# Design review: a nanobody against a bacterial putative cold shock protein A

Target, putative cold shock protein A: MERGVVKWFDEEKGYGFVQSDVQSKDFFVHRSNVEDIEGVLEKGQRVEFEIGEGKRGPMAINVRSLQEEQA

Starting nanobody, numbered sequentially along its chain: QVQLVESGGGLVQAGDSLRLSCAASGRINSDYLIAWFRQAPGKEREFVAAIFLSNGSTYYADSVRGRFTISKDNAKNTVNLRMNSLKSEDTAIYYCAAFDLSLMGGYLGADGMDYWGQGTQVTVSS

Predicted starting complex, target first:
């Protein structure tokens, strides 16, 4: 399970990039792999996700919103 | 099916400005981003800046933010990189690259780009 931030997301096209906090890489994400309602992400949004295999290489899958919480 | 040709490199002094251009041709559309990478001697190719053709959004590496500006000229079908306040550490071969966002997967990095130009040398003397 990775945590990161949405760097860019095009709501009309349904794709974007999520930067991992640990790997410092910007992974491709498609709305079909966004578990939130509507499948929409916004720049600056904190997310949890997994690294899965896409058609062209690794990508973010099982992407969901991460709300900053008190421990 | 996409051809990228860089131009505008050269030798300049620290503090100078320089404008690079990337001419894109072939089957390029709004599902692409165009990026600039650079490679200094003995180092890996590193990301510099990108522009998303769908909506014109831009993204910069921290090392160049505030000094470099990426833009597109739809009439000429070019993507330009204006480099201001150049430093000796900006010396590198600068590459234009394209990433097809309609192909599922990958990441925004040198080994993830679909097309590359030949590169143009930028040398900044102190």

All structures and effects on binding here were computational predictions, and none was measured.

## L33F

The first mutant, L33F, was predicted to hurt binding. In CDR1, the binder's Leu33 had rested against target Phe17, and the larger phenylalanine reached Trp8 as well. Despite small gains elsewhere, binder Phe52 lost Phe17 and binder Tyr59 lost its hydrogen bond to target Asp26, suggesting that the ring displaced useful neighbours. The starting design remained the parent.

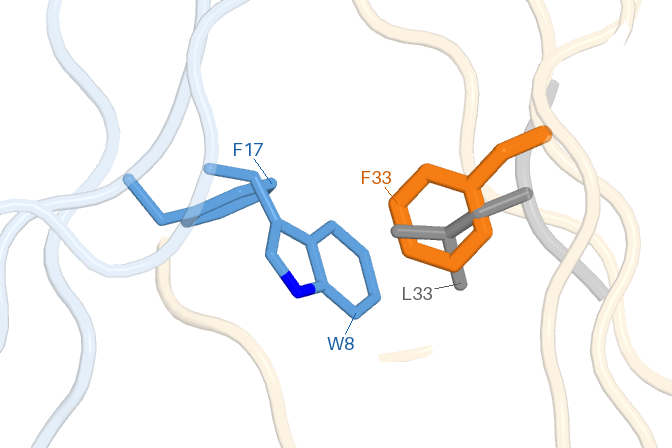
L33F beside target Trp8 and Phe17, with the old side chain gray, the new one orange and target residues blue. These views use one predicted model apiece and draw its polar contacts as dashes; the text counts only contacts that most of the models share.

## F99A/D100I/M104N/L108R

Against the parent, F99A/D100I/M104N/L108R lost heavily on predicted affinity. In CDR3, Phe99 and Leu108 had covered target Phe17, Met104 had lain against Phe28 and His30, and the Asp100 backbone had bonded to Arg56. The mutant could not be placed reliably. Replacing hydrophobic side chains with small or polar ones probably left the target's rings poorly covered.

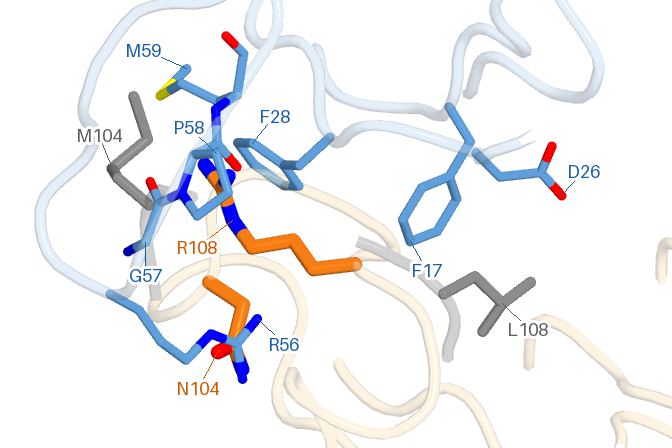
M104N and L108R, laid onto the parent's pose, near target Phe17, Asp26, Phe28 and Arg56.

## S57T/F99L/L101S/L108Y

For S57T/F99L/L101S/L108Y, the predicted outcome was a large loss of affinity. The binder's Leu101 had nestled among target Trp8, Tyr15, Phe17 and Phe28, a space serine would struggle to fill. Phe99 and Leu108 had also met Phe17, while Ser57 in CDR2 only grazed Trp8. No dependable complex emerged, and the substitutions could not be judged separately.

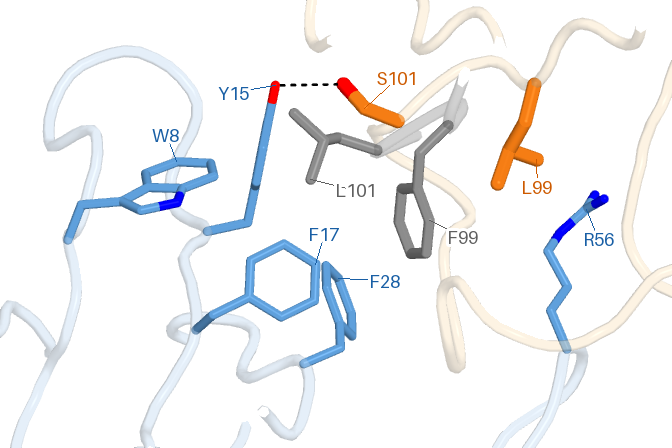
L101S and F99L with target Trp8, Tyr15, Phe17, Phe28 and Arg56.

## S54H/Y59E/M104F/L108Y

What S54H/Y59E/M104F/L108Y did was sharply reduce modelled binding. In CDR2, Ser54 had hydrogen-bonded to target Asp10, and Tyr59 to Asp26. Glutamate at 59 may have been repelled by that aspartate, and rings at 104 and 108 may have crowded CDR3, but the mutant's position was too uncertain to tell.

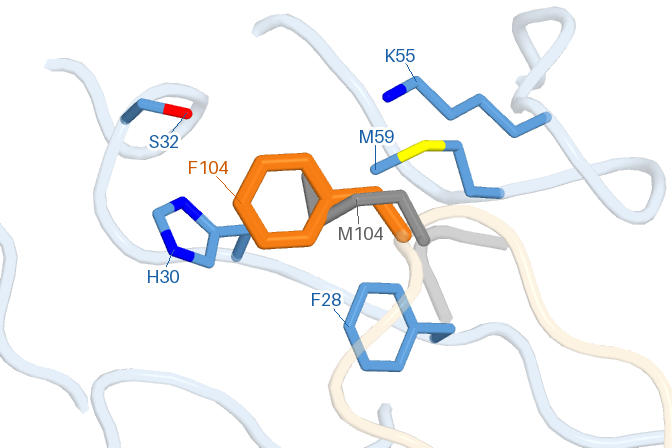
M104F near target Phe28, His30, Lys55 and Met59.

## Y59G/L101D/L103F/Y107F

With the change to Y59G/L101D/L103F/Y107F, the predicted hold on the target became far looser. Glycine removed the binder ring that had leaned on target Lys7, and aspartate put a charge where Leu101 had sat among aromatics. Either could plausibly have outweighed the milder changes at Leu103, beside target Arg56, and Tyr107, beside Phe27. No trustworthy binding arrangement was found.

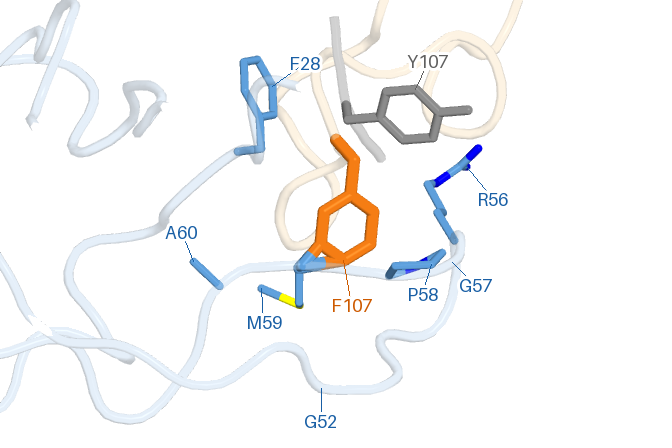
Y107F with target Phe28, Arg56, Pro58 and Met59.

## Y107I

With Y107I installed, the nanobody was predicted to be a superior binder. Isoleucine at this CDR3 position kept the tyrosine's contacts with target Lys25, Phe27 and Pro58, and binder Tyr59 gained a hydrogen bond to Lys7. A compact, branched side chain may have suited this largely nonpolar spot better, although the contacts explained little of the gain. This mutant became the parent.

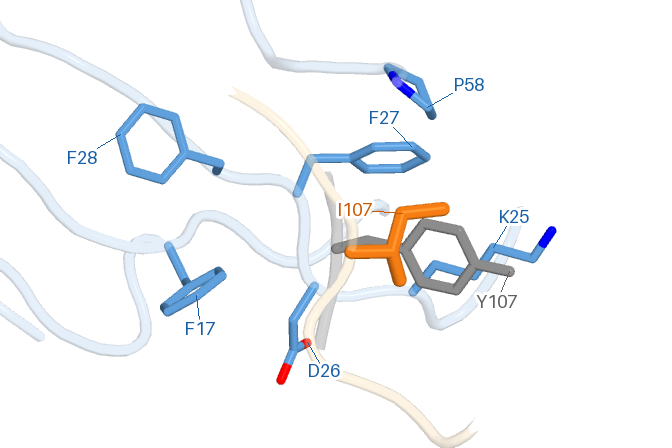
Y107I beside target Lys25, Phe27 and Pro58.

## S57N/Y59F/L103Y/G106P

Next came S57N/Y59F/L103Y/G106P, which was predicted to hurt binding badly. The binder's Gly106 had made backbone hydrogen bonds with target Phe28 and Pro58, and proline has no amide hydrogen to donate. Phenylalanine at 59 also lacked the hydroxyl suited to bonding with target Lys7 and Asp26. Both were plausible causes, but no reliable complex was available to separate them from the changes at 57 and 103.

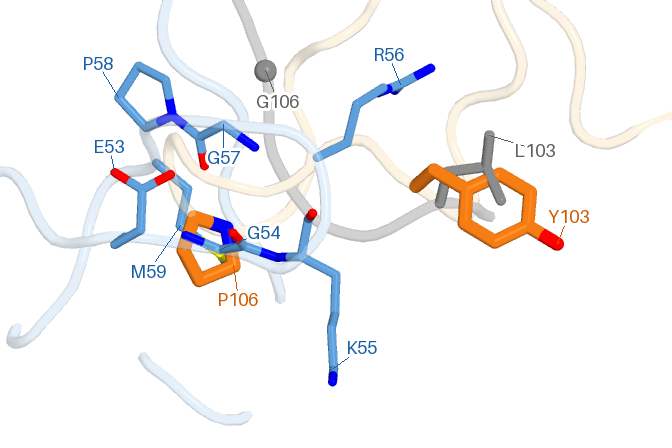
G106P and L103Y, laid onto the parent's pose, near target Lys55, Arg56 and Pro58.

## L33I/S57D/F99M/I107Y

Compared with the parent, L33I/S57D/F99M/I107Y lost on predicted affinity. The binder's Ile33, Met99 and Tyr107 kept their predecessors' partners, and Asp57 added a hydrogen bond and packing with target Trp8. Binder Asn55 and Gly112 also gained bonds, to target Asp10 and Arg56 respectively. The contacts therefore did not explain the decline, though undoing the favourable Y107I probably contributed.

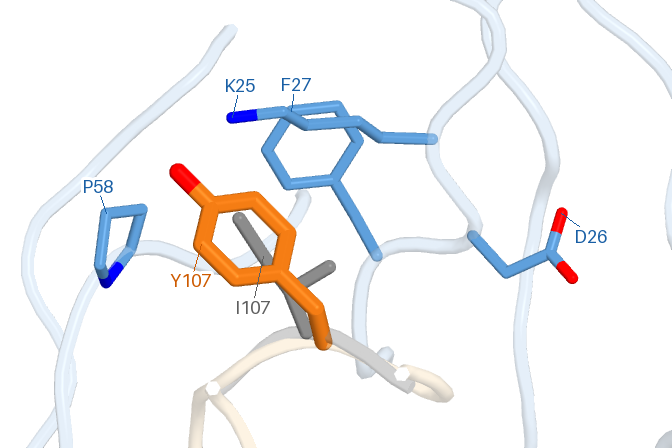
I107Y beside target Lys25, Asp26, Phe27 and Pro58.

## S54L/D100N/L103R/L108W

The predicted result of S54L/D100N/L103R/L108W was a steep loss of affinity, and the mutant's placement was unresolved. Leucine could not reproduce the hydrogen bond from binder Ser54 to target Asp10. Arginine at 103 would have brought a like charge to target Arg56, which binder Asp100 had also engaged, and tryptophan at 108 may have been too bulky beside Phe17.

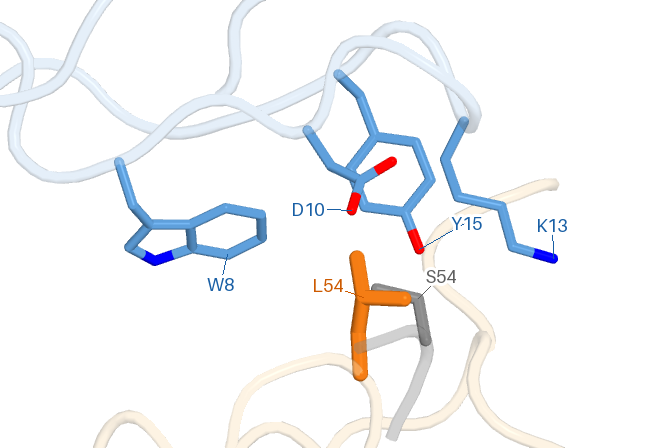
S54L near target Trp8, Asp10, Lys13 and Tyr15.

## S57G

S57G essentially left modelled binding as it was. Like the serine, glycine at this CDR2 position only brushed target Trp8. Binder Asn55 gained a hydrogen bond and packing with Trp8, while Tyr59 traded its bond to target Lys7 for one to Gln19. The serine side chain appeared dispensable, and the Y107I design stayed the parent.

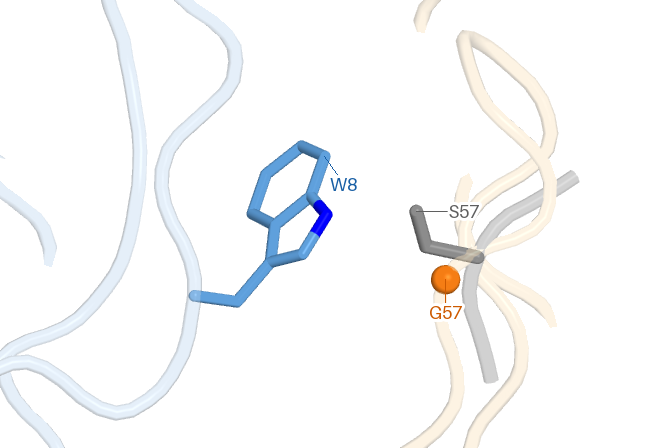
S57G beside target Trp8.

## L33F in the Y107I background

When L33F was made in this parent, the predicted grip was far looser. Phe33 touched target Phe17 as leucine had, this time without reaching Trp8. Binder Tyr59 and Leu108 picked up packing contacts, but Tyr59 lost its hydrogen bond to target Lys7. These shifts hardly accounted for so large a drop, although the two L33F mutants together suggested that a ring fitted poorly here.

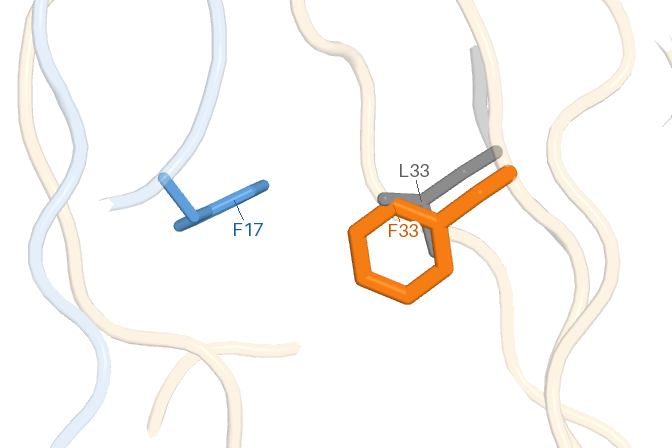
L33F against target Phe17.

## Y59F/L101Y/M104L/D114K

Carrying Y59F/L101Y/M104L/D114K, the nanobody was expected to be a much inferior binder. In CDR3, Asp114 had formed a salt bridge with target Arg56, which lysine would tend to repel. The mutant also lost the Tyr59 hydroxyl and reshaped the side chains at 101 and 104, both of which had met target Phe28. It gave no credible pose, leaving the individual effects unknown.

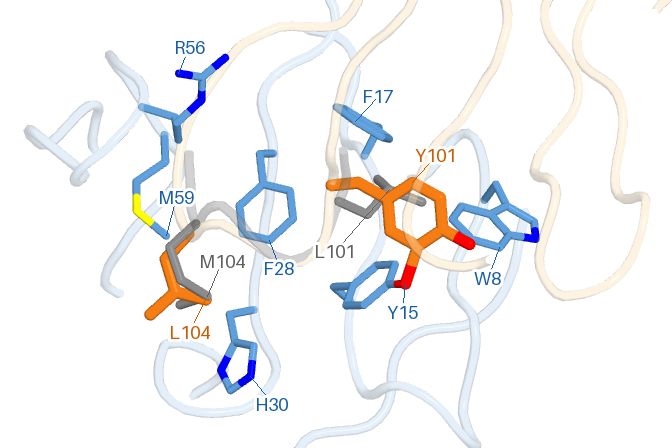
M104L and L101Y among target Trp8, Tyr15, Phe17, Phe28 and His30.

## S30D/N55D/S57G/G112N

Turning to S30D/N55D/S57G/G112N, the prediction was that it helped binding. In CDR1, Asp30 turned the serine's hydrogen bond with target Lys13 into a salt bridge. In CDR2, Asp55 lay against target Trp8 and hydrogen-bonded to it, despite the like charge of nearby Asp10, while Gly57 stayed peripheral. In CDR3, Asn112 made a backbone hydrogen bond to target Arg56, where glycine had made no steady contact.

Elsewhere, binder Thr58 gained a backbone bond to target Lys43, and Tyr59 settled against Asp26 and switched a bond from Lys7 to Gln19. Better pairing with the target's basic residues may have helped, but no single substitution could be credited, and S57G alone had been neutral. All four were carried forward in the new parent.

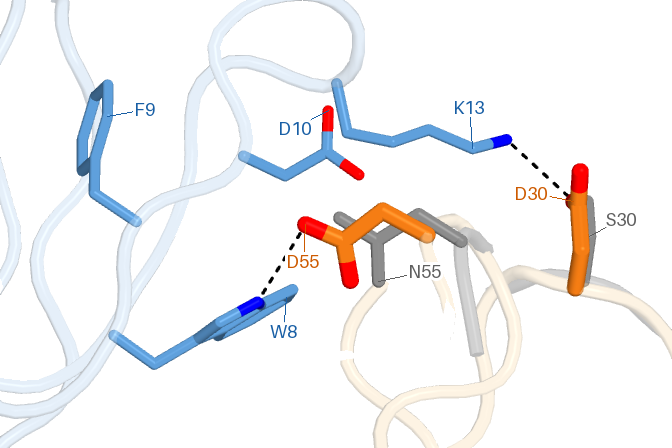
N55D and S30D near target Trp8, Asp10 and Lys13.

## L101S

Against the new parent, L101S lost by a wide margin on predicted affinity. The binder's leucine had touched target Trp8, Tyr15, Phe17 and Phe28, whereas serine kept only Tyr15. This isolated a substitution previously seen in combination and implied that the aromatic cluster needed a substantial hydrophobic partner.

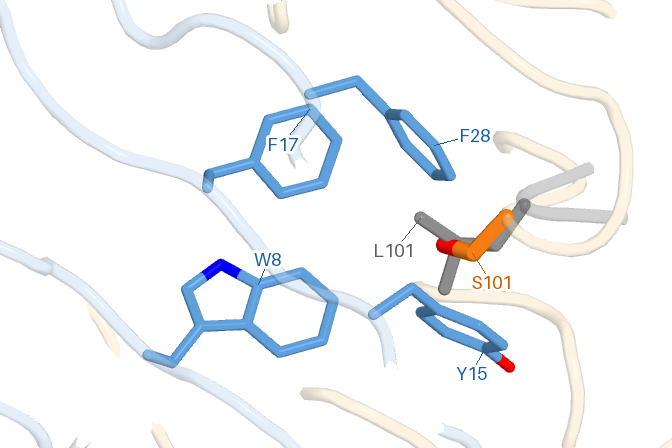
L101S among target Trp8, Tyr15, Phe17 and Phe28.

## F52V

For F52V, the computed outcome was a large loss of affinity. The CDR2 phenylalanine had spanned target Trp8 and Phe17, but valine reached only Trp8. Binder Leu33 also lost Phe17, and Thr58 and Tyr59 lost their bonds to target Lys43 and Gln19. The ring seemed to support its neighbours as well as making its own contacts.

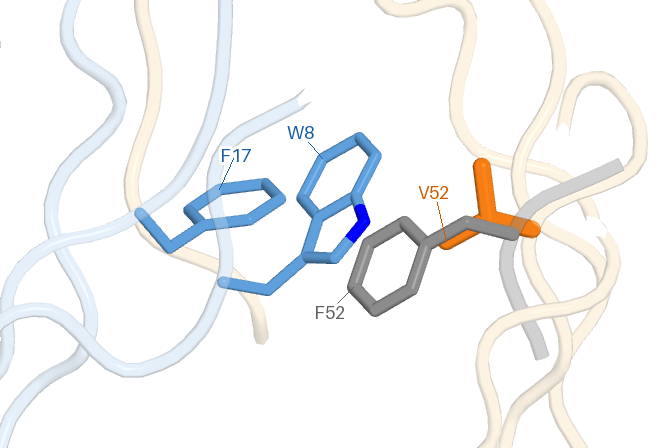
F52V with target Trp8 and Phe17.

## F52L

The effect of F52L was to reduce predicted binding greatly. Although longer than valine, leucine likewise kept target Trp8 and missed Phe17. Binder Leu33 again lost Phe17, and Asp55 came away from Trp8. Hydrophobicity alone was apparently insufficient, and the position probably needed the reach and flat face of an aromatic ring.

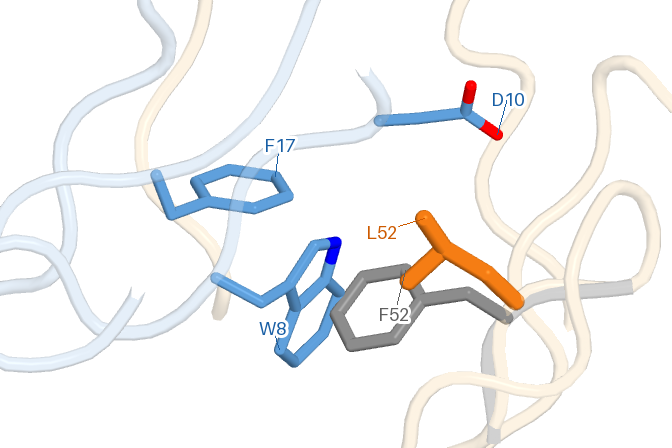
F52L near target Trp8, Asp10 and Phe17.

## L33Y/D55L/L101Y/N112G

After the change to L33Y/D55L/L101Y/N112G, the modelled hold was much looser, and the binder could not be positioned with confidence. Tyrosines replaced two binder leucines that had met target Phe17, possibly overfilling that area. Leucine at 55 could not supply the aspartate's hydrogen bond to target Trp8, and N112G reverted a residue that had bonded to Arg56.

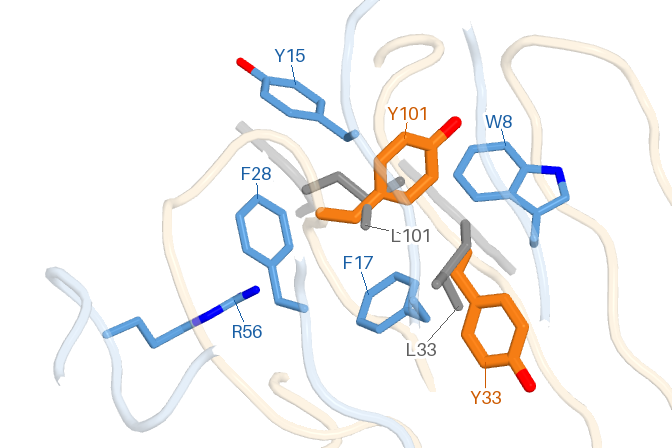
L101Y and L33Y with target Trp8, Tyr15, Phe17, Phe28 and Arg56.

## G105Q

With G105Q in place, the nanobody was predicted to be a far poorer binder. Its Gly105 had lightly touched target Phe28 and the stretch from Arg56 to Met59. Glutamine pressed against Arg56, but binder Met104 lost its backbone hydrogen bonds to target Lys55 and Arg56, and Phe99 lost Arg56 too. The added side chain probably kept CDR3 from lying close to this target loop.

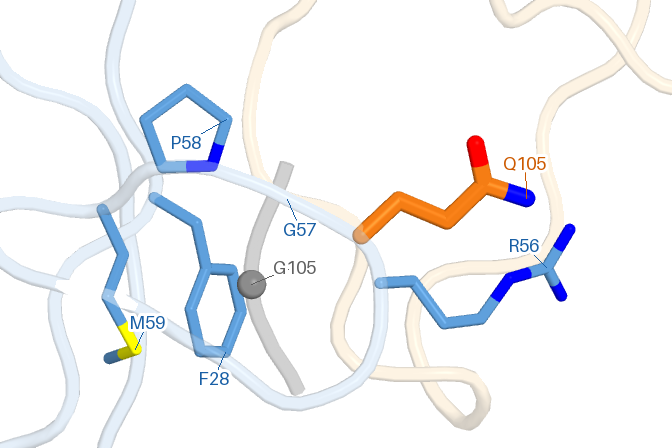
G105Q near target Phe28, Arg56, Gly57, Pro58 and Met59.

## F99V

Consider F99V, which was predicted to hurt binding. The binder's Phe99 had bridged target Phe17 and Arg56, whereas valine only skimmed Arg56. Binder Leu108 gained contact with target Asp26, but Leu33 lost Phe17, Leu101 lost Phe28 and Thr58 lost its bond to Lys43. Valine was probably too short to hold the surrounding packing together, and the parent was retained.

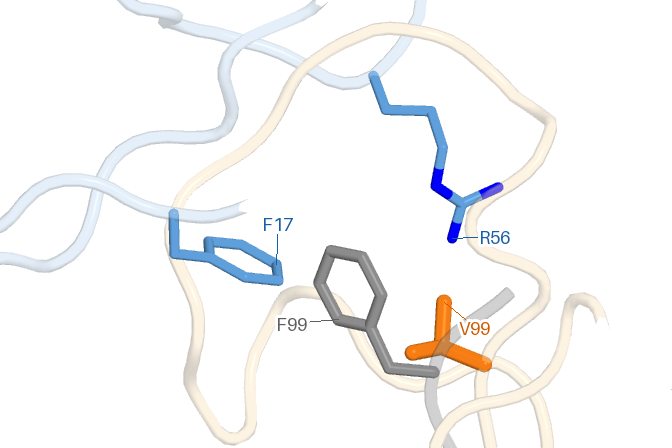
F99V with target Phe17 and Arg56.

## The resulting design

The best design was S30D/N55D/S57G/Y107I/G112N. Its predicted binding was far better than that of the start, and its interface was modelled with confidence.

Final sequence: QVQLVESGGGLVQAGDSLRLSCAASGRINDDYLIAWFRQAPGKEREFVAAIFLSDGGTYYADSVRGRFTISKDNAKNTVNLRMNSLKSEDTAIYYCAAFDLSLMGGILGADNMDYWGQGTQVTVSS

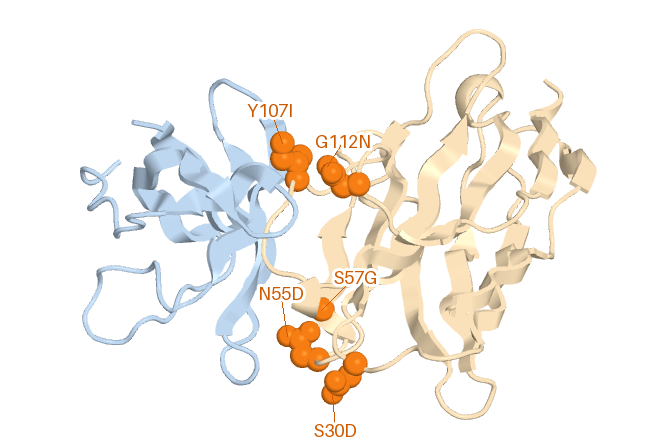
The whole final complex, with the target pale blue, the binder pale orange and side chains that differ from the start as orange spheres.

## What this target wants from a binder

The predictions favoured well-fitted hydrophobic cover for the target's Trp8, Tyr15, Phe17 and Phe28. On the binder, that meant leucine at 101, aromatic rings at 52 and 99, and leucine rather than phenylalanine at 33. Isoleucine was preferred to tyrosine at 107, against target Lys25, Phe27 and Pro58. Met104 and Leu108 completed the cover, though neither was varied alone.

They also favoured a CDR3 backbone lying close to the target. Binder residues 104, 106 and 108 made backbone hydrogen bonds with the region of target Asp26 and Phe28 and the stretch from Lys55 to Pro58, and glycine at 105 appeared to leave room for this approach.

Around that core, the best model paired binder Asp30 and Asp31 with target Lys13, and Asp114 with Arg56. Binder Ser54, Asp55 and Tyr59 bonded to target Asp10, Trp8 and Asp26 respectively. The evidence for these polar choices was weaker, because they were changed only in combination or not at all. Position 57 tolerated either serine or glycine.

The clearest things to avoid were serine at 101, smaller aliphatic residues at 52, valine at 99, a ring at 33 and bulk at 105. Proline at 106 and positive charges facing target Arg56 were suspect, though never isolated. Added contacts did not by themselves signal better predicted binding, since several mutants gained some while disturbing those already in place.